A nanobody against an archaeal nucleotidyl transferase domain protein

The target is a polymerase nucleotidyl transferase domain-containing protein from Archaea.

Target sequence: MEKQMKEGGILAIQKTGNVSFYTASRSEKYLLEKKLYNIRQLHESGLIEYIRIELSNPAIVLFGSYARGEDTEESDIDIYIETPSKNKAVLAKYEKQLKRKIQVFQHKNIKEITNLHLANNIINGLTLNNYIEVFT

Starting nanobody, numbered sequentially along the chain: EVQLVESGGGVVQPGGSLRLSCVASRISLSDATIAWYRQTPGNQRDWLATIKDDDSTNYADSVKGRFTVSRDNAKNTVYLQMNSLRPEDTALYYCRDFGYEYWGQGTLVTVSS

Computed backbone of the complex, before any changes:
């Protein structure tokens, strides 16, 4: 039962959107495919390139449920940006395009984040551009 | 175990005010990033406001100027002060912690005469 739902959940979601709640499984295959889809959507929207240009090729890390493929349609896109720049990206266009709130955490380096659970979430995220240096 | 609990919801008339509370068990909110959302039946959960670990805040346009998010470290609580409430603010309100990625069960706000 659970194995069938896991494998069938990916197909059911793609065919009918949200209609197959019982077939939307959290299988490893589903989570991988959802993660890959999410990464592709971020790149195809132009968001990653826009941040690269606007903030001088910063480190960009996707974290949270969207990075893990565990997101619902209501989940935010959580992004860490590592840059010395004081400029802020204007994200309204991309939030409309992706139909999600983009929660941005922008710092000069990861050590400025004193909440260790948040820092751990970021460190275990998906690096989409450049890199972060955790140890120095 | 870590839980987020929202409270302070209720019934108010248009133009009224409410203060919602987000309290966490077993973790400190003093350096947490907390956001408030609301949801009406059949609709997506809408983001309203975020308070970050450095106490910086931002707001959705629909609530800017009417809602204020704040933190009280002594009470380990994050608040959402809601002023000038309108019937369209009727919703189930949630808080979210970005470190542990927990959600509460929500607190209901009803704005009606």

All structures here are models, and every effect on binding is a computed estimate that no experiment has checked.

The first candidate is A32R + D53K. The binder's A32, in CDR1, grazes target N115, and its D53, in CDR2, grazes target I113 and T114. What the pair does to predicted binding is weaken it sharply. No reliable bound arrangement emerges. Long cationic side chains may be hard to accommodate beside this target loop, but their effects cannot be separated here.

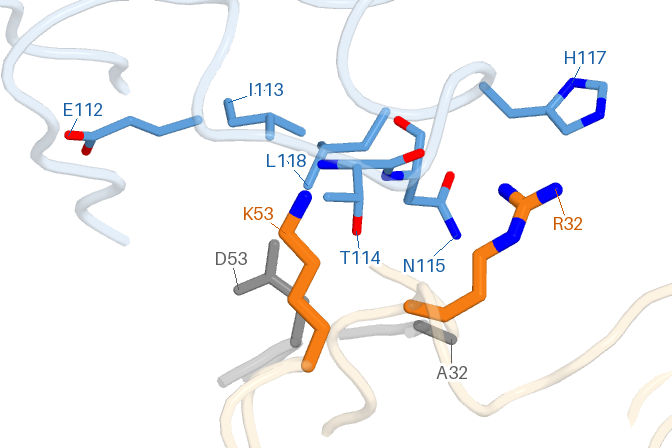
A32R + D53K laid onto the earlier pose near target I113, T114 and N115, with old side chains gray, new ones orange and target residues blue. Here and below, any dashes link polar atoms that lie close in one sampled model; the text goes by what most predictions agree on, which may be fewer bonds.

Next comes T50S, at a CDR2 threonine that hydrogen-bonds to target Q103. With T50S, the binder is predicted to grip the target far worse, and the model cannot place it with confidence. Serine keeps the hydroxyl, so the missing methyl group may matter for local packing or strand shape.

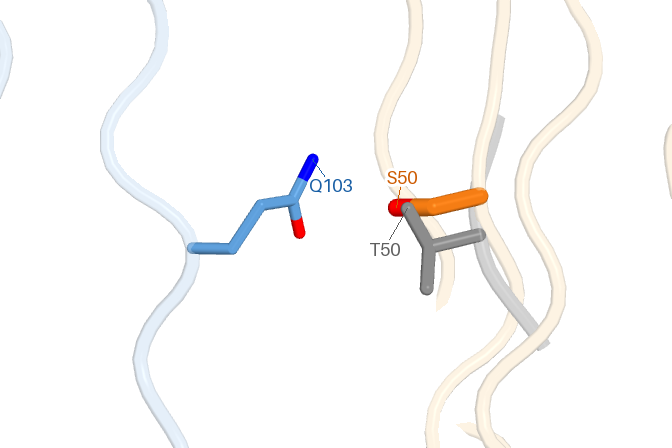
T50S beside target Q103.

G99N + Y100W alters CDR3, where the backbone of G99 hydrogen-bonds to target N121, and Y100 both rests against and hydrogen-bonds to target H117. This variant's affinity is estimated to be far lower than that of the working design, still the starting sequence. Its position on the target is uncertain. Either enlargement could crowd the target helix.

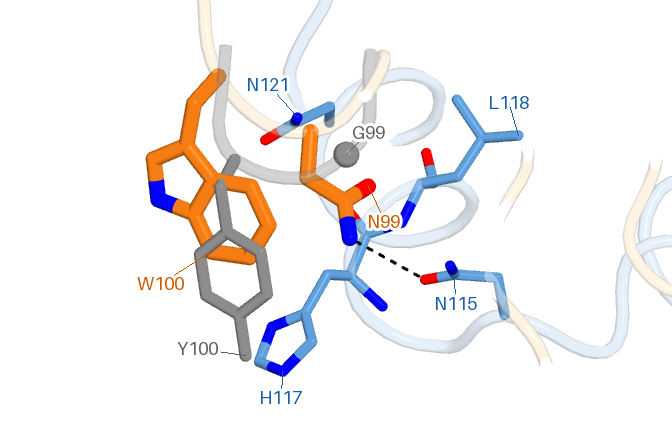
G99N + Y100W near target H117, L118 and N121.

D53K is then tried alone, replacing the aspartate that brushes target I113 and T114. With D53K in place, predicted binding is much weaker than for the working design. Again no dependable pose forms, so lysine is enough to do the damage without A32R. The target loop may prefer a hydrogen-bond acceptor here to a positively charged donor.

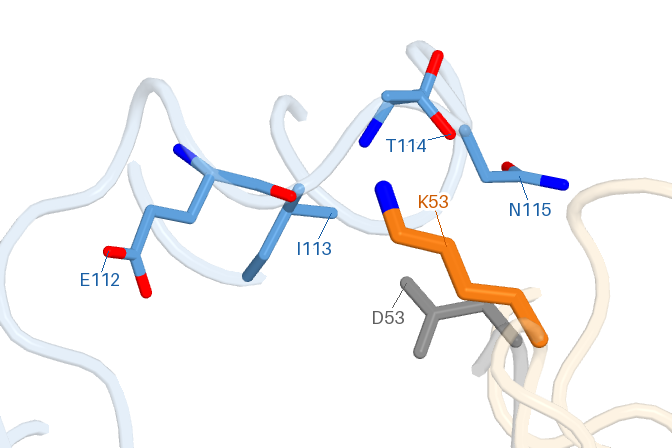
D53K laid onto the earlier pose beside target E112 through N115.

In D31N + Y100T, one swap replaces the CDR1 aspartate that lies against target N115 and hydrogen-bonds to it through backbone and side chain. The other replaces the tyrosine on target H117. What they do to modelled binding is strengthen it, and this becomes the working design. N31 stays engaged with N115 and adds hydrogen bonds to target T114, plausibly because an amide can donate as well as accept. T100 still leans on H117, without the hydrogen bond. The binder's T50 and G99 also lose their bonds to target Q103 and N121, so those appear dispensable. Neither swap can be credited alone.

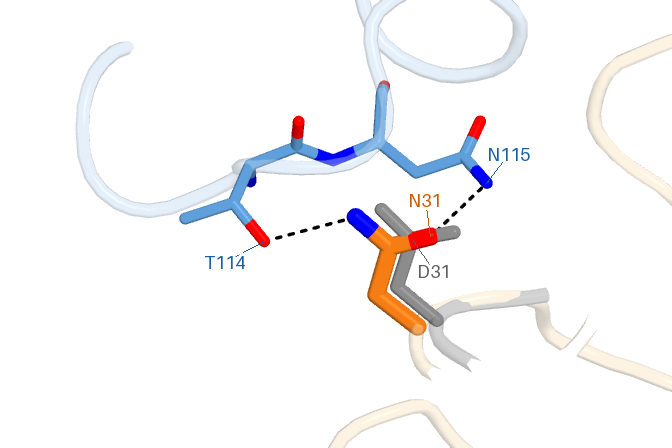
D31N beside target T114 and N115.

K52N + E101D follows. In CDR2, K52 hydrogen-bonds to the backbone of target V104. In CDR3, E101 forms a salt bridge with target R68, touches G64, hydrogen-bonds to N121 and sits near the like charge of D78. With these swaps, the binder is expected to grip the target better, and both are carried forward. D101 keeps the R68 and N121 interactions and remains near D78, but leaves G64. N52 has no lasting contact, and N31 lets go of target T114. A shorter acid may hold the salt bridge with less freedom to lose, though the contacts do not explain the gain.

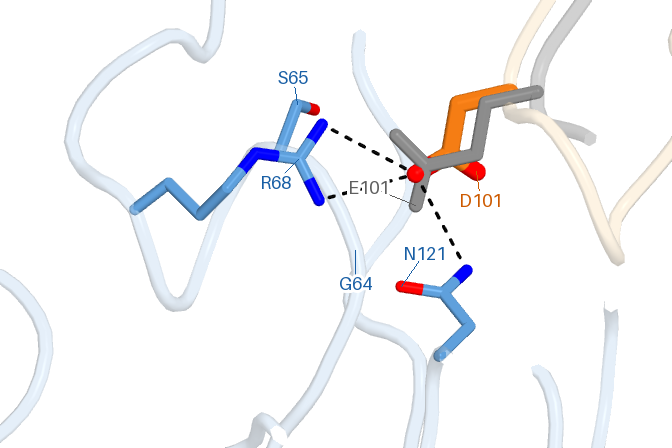
E101D among target G64, S65, R68 and N121.

N31H + F98H replaces the asparagine bonded to target N115 and a CDR3 phenylalanine that lies across target D78, Q103 and F105, its backbone bonded to N121. The variant's affinity is estimated to be far below that of the working design, and no trustworthy complex is obtained. Histidine is smaller and more polar than phenylalanine and may cover that surface poorly, although N31H could also be responsible.

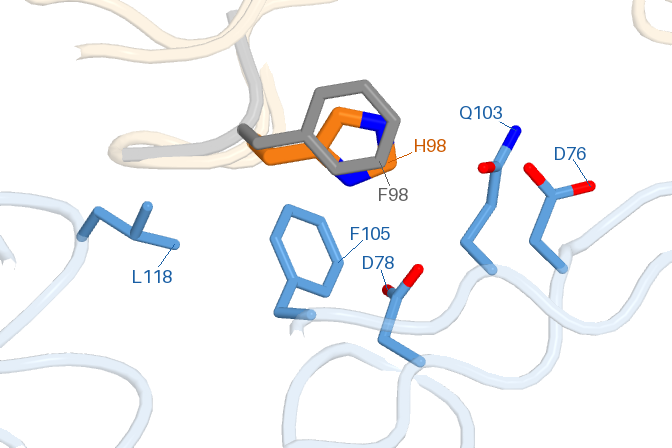
F98H near target D78, Q103 and F105.

A32S + T100Y changes the alanine skimming target N115 and the threonine resting on target H117. With both in place, computed binding is much weaker than for the working design. Y100 recovers its hydrogen bond to H117, S32 still only skims N115, and the binder's N31 and D53 gain bonds to the backbone of target T114. Meanwhile D101 loses its bond to target N121. The larger ring may shift CDR3, but the contacts leave so large a drop unexplained.

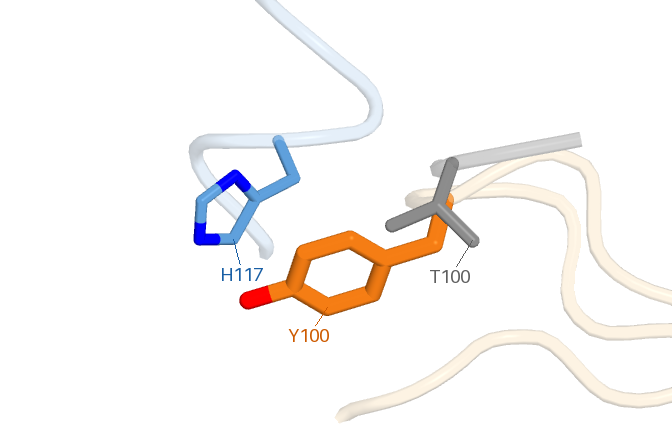
T100Y beside target H117.

T57I changes a CDR2 residue with no persistent target contact. What it does to predicted binding is leave it about as is, and the working design keeps threonine. Isoleucine is equally disengaged, which probably explains the indifference. Elsewhere, the binder's N31 and D53 gain bonds to the target T114 backbone and its Q44 stops pressing on target E74, to little net effect.

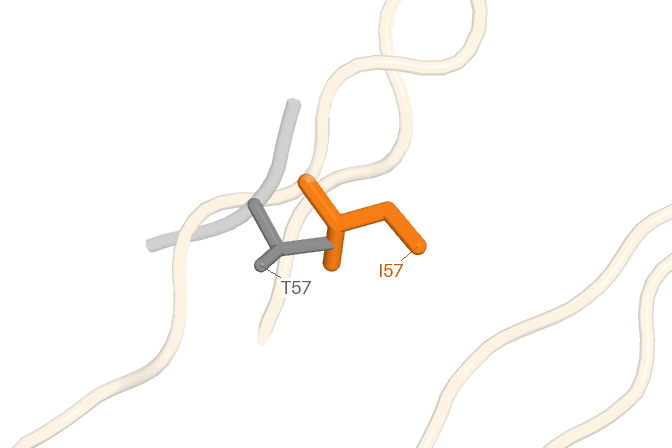
T57I, with no target residue close enough to draw.

D53N + F98L replaces the aspartate now at the fringe of target E112 and T114, and the ring covering target D78, Q103 and F105. With this pair, the binder is predicted to grip far worse, and its docking becomes uncertain. Leucine is hydrophobic but lacks a flat aromatic face, which may matter here, as may the charge lost at position 53.

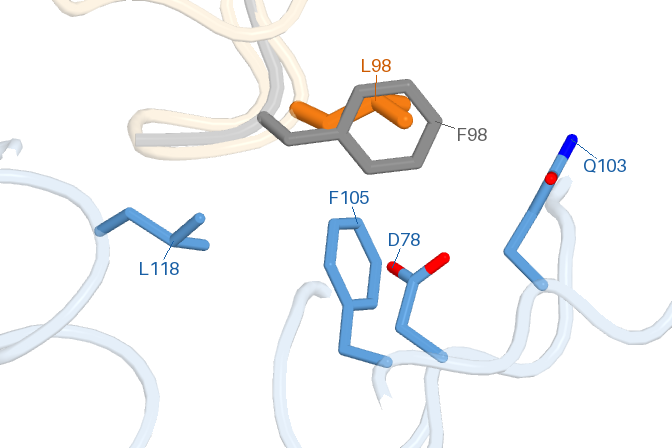
F98L laid onto the earlier pose near target D78, Q103 and F105.

F98V + D101G removes the same ring together with the aspartate that engages target R68 and N121. Affinity is estimated to be far lower than that of the working design, with no convincing bound structure. Valine probably covers too little of the target, and glycine cannot form a salt bridge.

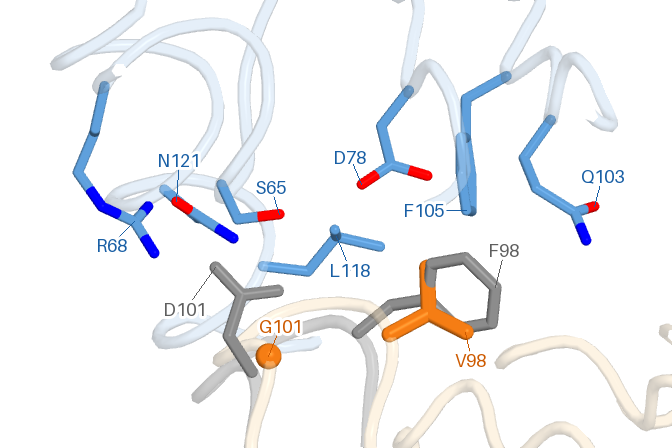
F98V + D101G laid onto the earlier pose near target R68, D78, F105 and N121.

N31D + A32S changes neighbors facing target N115, the first bonded to it and the second only just in reach. With these in place, predicted binding is weaker than for the working design. Both new residues reproduce the old contacts, so the cause is not visible there. The restored negative charge could be unfavorable, but so could serine, which has now appeared in both candidates that undo part of D31N + Y100T.

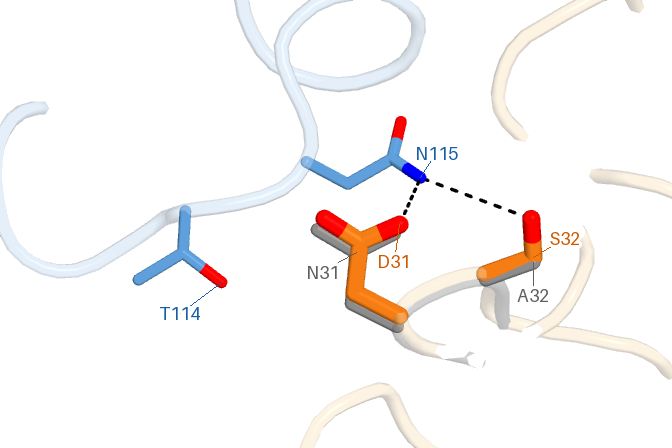
N31D + A32S beside target T114 and N115.

N31S + D101T replaces the binder's partner for target N115 and its partner for target R68 and N121. What this does to computed binding is weaken it greatly, leaving no well-defined pose. Hydroxyl groups can hydrogen-bond, but serine has less reach than asparagine, and threonine offers arginine no countercharge.

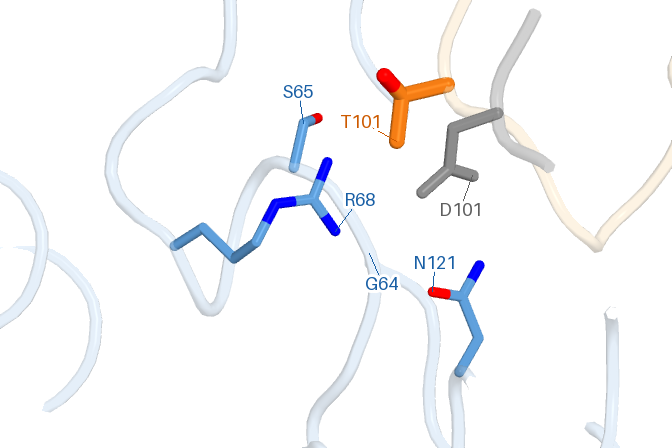
D101T among target G64, S65, R68 and N121.

D101G on its own removes the side chain paired with target R68 and N121. With D101G, the binder is expected to grip far worse, and the model finds no secure placement. This swap therefore suffices without F98V. The salt bridge probably outweighs any repulsion from target D78, though glycine may also loosen CDR3.

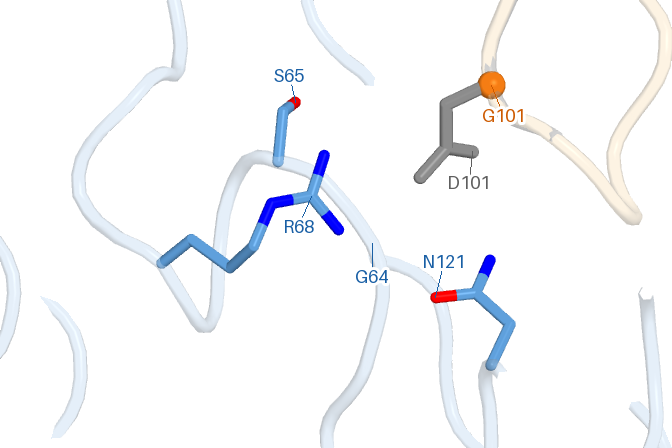
D101G laid onto the earlier pose near target R68 and N121.

A32G + D53S trims binder residues in light contact with target N115 and with target E112 and T114, respectively. The estimated affinity is far lower than that of the working design, and the binding mode is unresolved. Such slight contacts hardly explain this. Alanine may support the shape of CDR1, or the acid at 53 may matter.

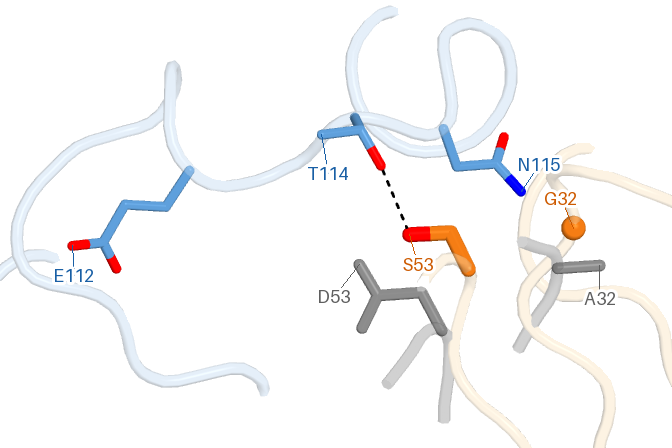
A32G + D53S near target E112, T114 and N115.

G99K adds a side chain where the binder's glycine passes close to target N115, H117, L118 and N121. With G99K in place, modelled binding is much weaker than for the working design, without a credible pose. Lysine's size or its charge could be at fault.

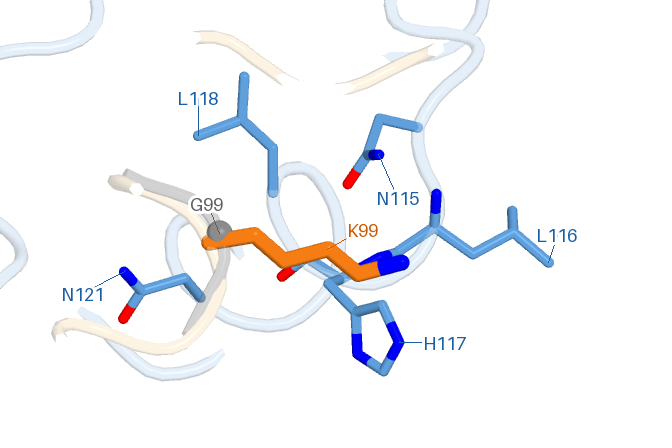
G99K laid onto the earlier pose near target N115, H117, L118 and N121.

G99E puts the opposite charge beside the same target residues. What it does to predicted binding is weaken it severely, and the complex again fails to settle. Since both charges fare badly, as did the pair containing G99N, the likely issue is a lack of room or a backbone shape that needs glycine.

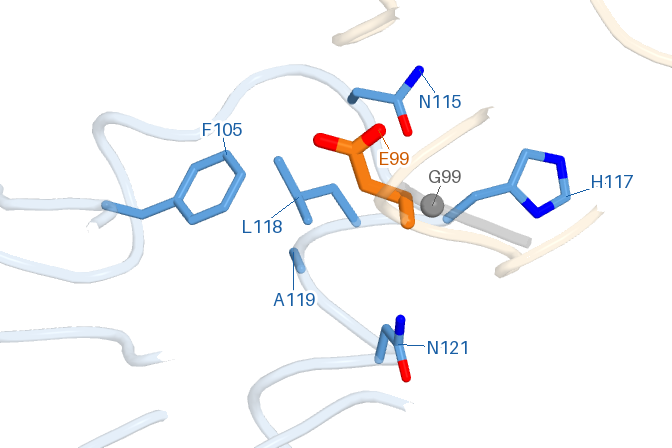
G99E laid onto the earlier pose near target N115, H117, L118 and N121.

D53E lengthens the binder's acid, which only grazes target E112 and T114. With D53E, the binder is predicted to grip the target better, and the swap is kept. E53 nestles against target I113, T114 and N115, hydrogen-bonding to the backbone of T114 and N115 and to the T114 side chain. The extra methylene apparently brings the carboxylate within reach of the loop's donors, a role lysine could not fill.

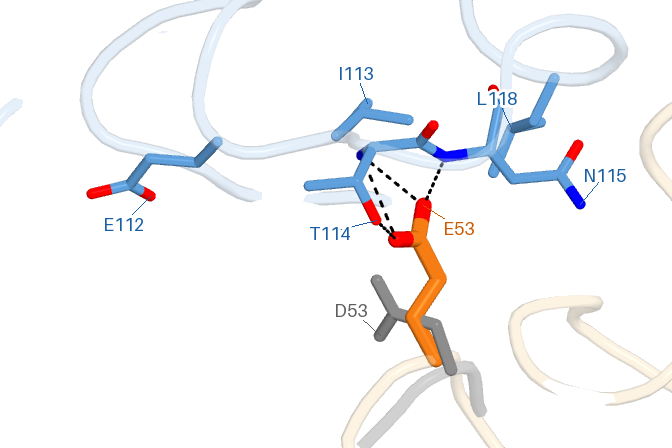
D53E beside target I113, T114 and N115.

The best design overall carries D31N + K52N + D53E + Y100T + E101D. Its predicted binding is far stronger than the starting nanobody's, with moderate confidence in the modelled interface.

Final sequence: EVQLVESGGGVVQPGGSLRLSCVASRISLSNATIAWYRQTPGNQRDWLATINEDDSTNYADSVKGRFTVSRDNAKNTVYLQMNSLRPEDTALYYCRDFGTDYWGQGTLVTVSS

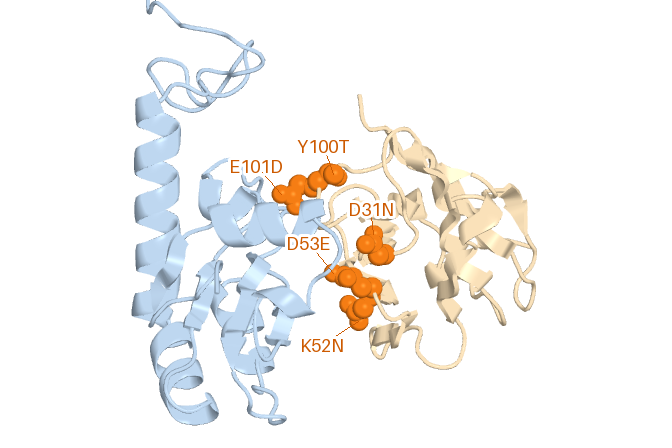
The final complex, with the target pale blue, the binder pale orange and side chains that differ from the start as orange spheres.

The predictions favor a binder with a short acid at 101 for target R68 and N121, glycine at 99 beside the target helix, and glutamate at 53 for the target loop from I113 to N115. They also favor phenylalanine at 98 over target D78, Q103 and F105, asparagine at 31 against target N115, threonine at 100 against target H117, and alanine at 32, although these preferences rest on paired swaps. The binder's R96 forms salt bridges with target D76 and D78, while its framework residues Y37, Q39, Q44, R45 and W47 engage target E73, E74, D76, K101 and Q103. None of those binder positions was varied.

The models argue against lysine at 53, serine for threonine at 50, a side chain at 99, loss of the acid at 101 and, less directly, smaller replacements for F98. Position 57 appears tolerant, and an added hydrogen bond does not by itself signal stronger predicted binding.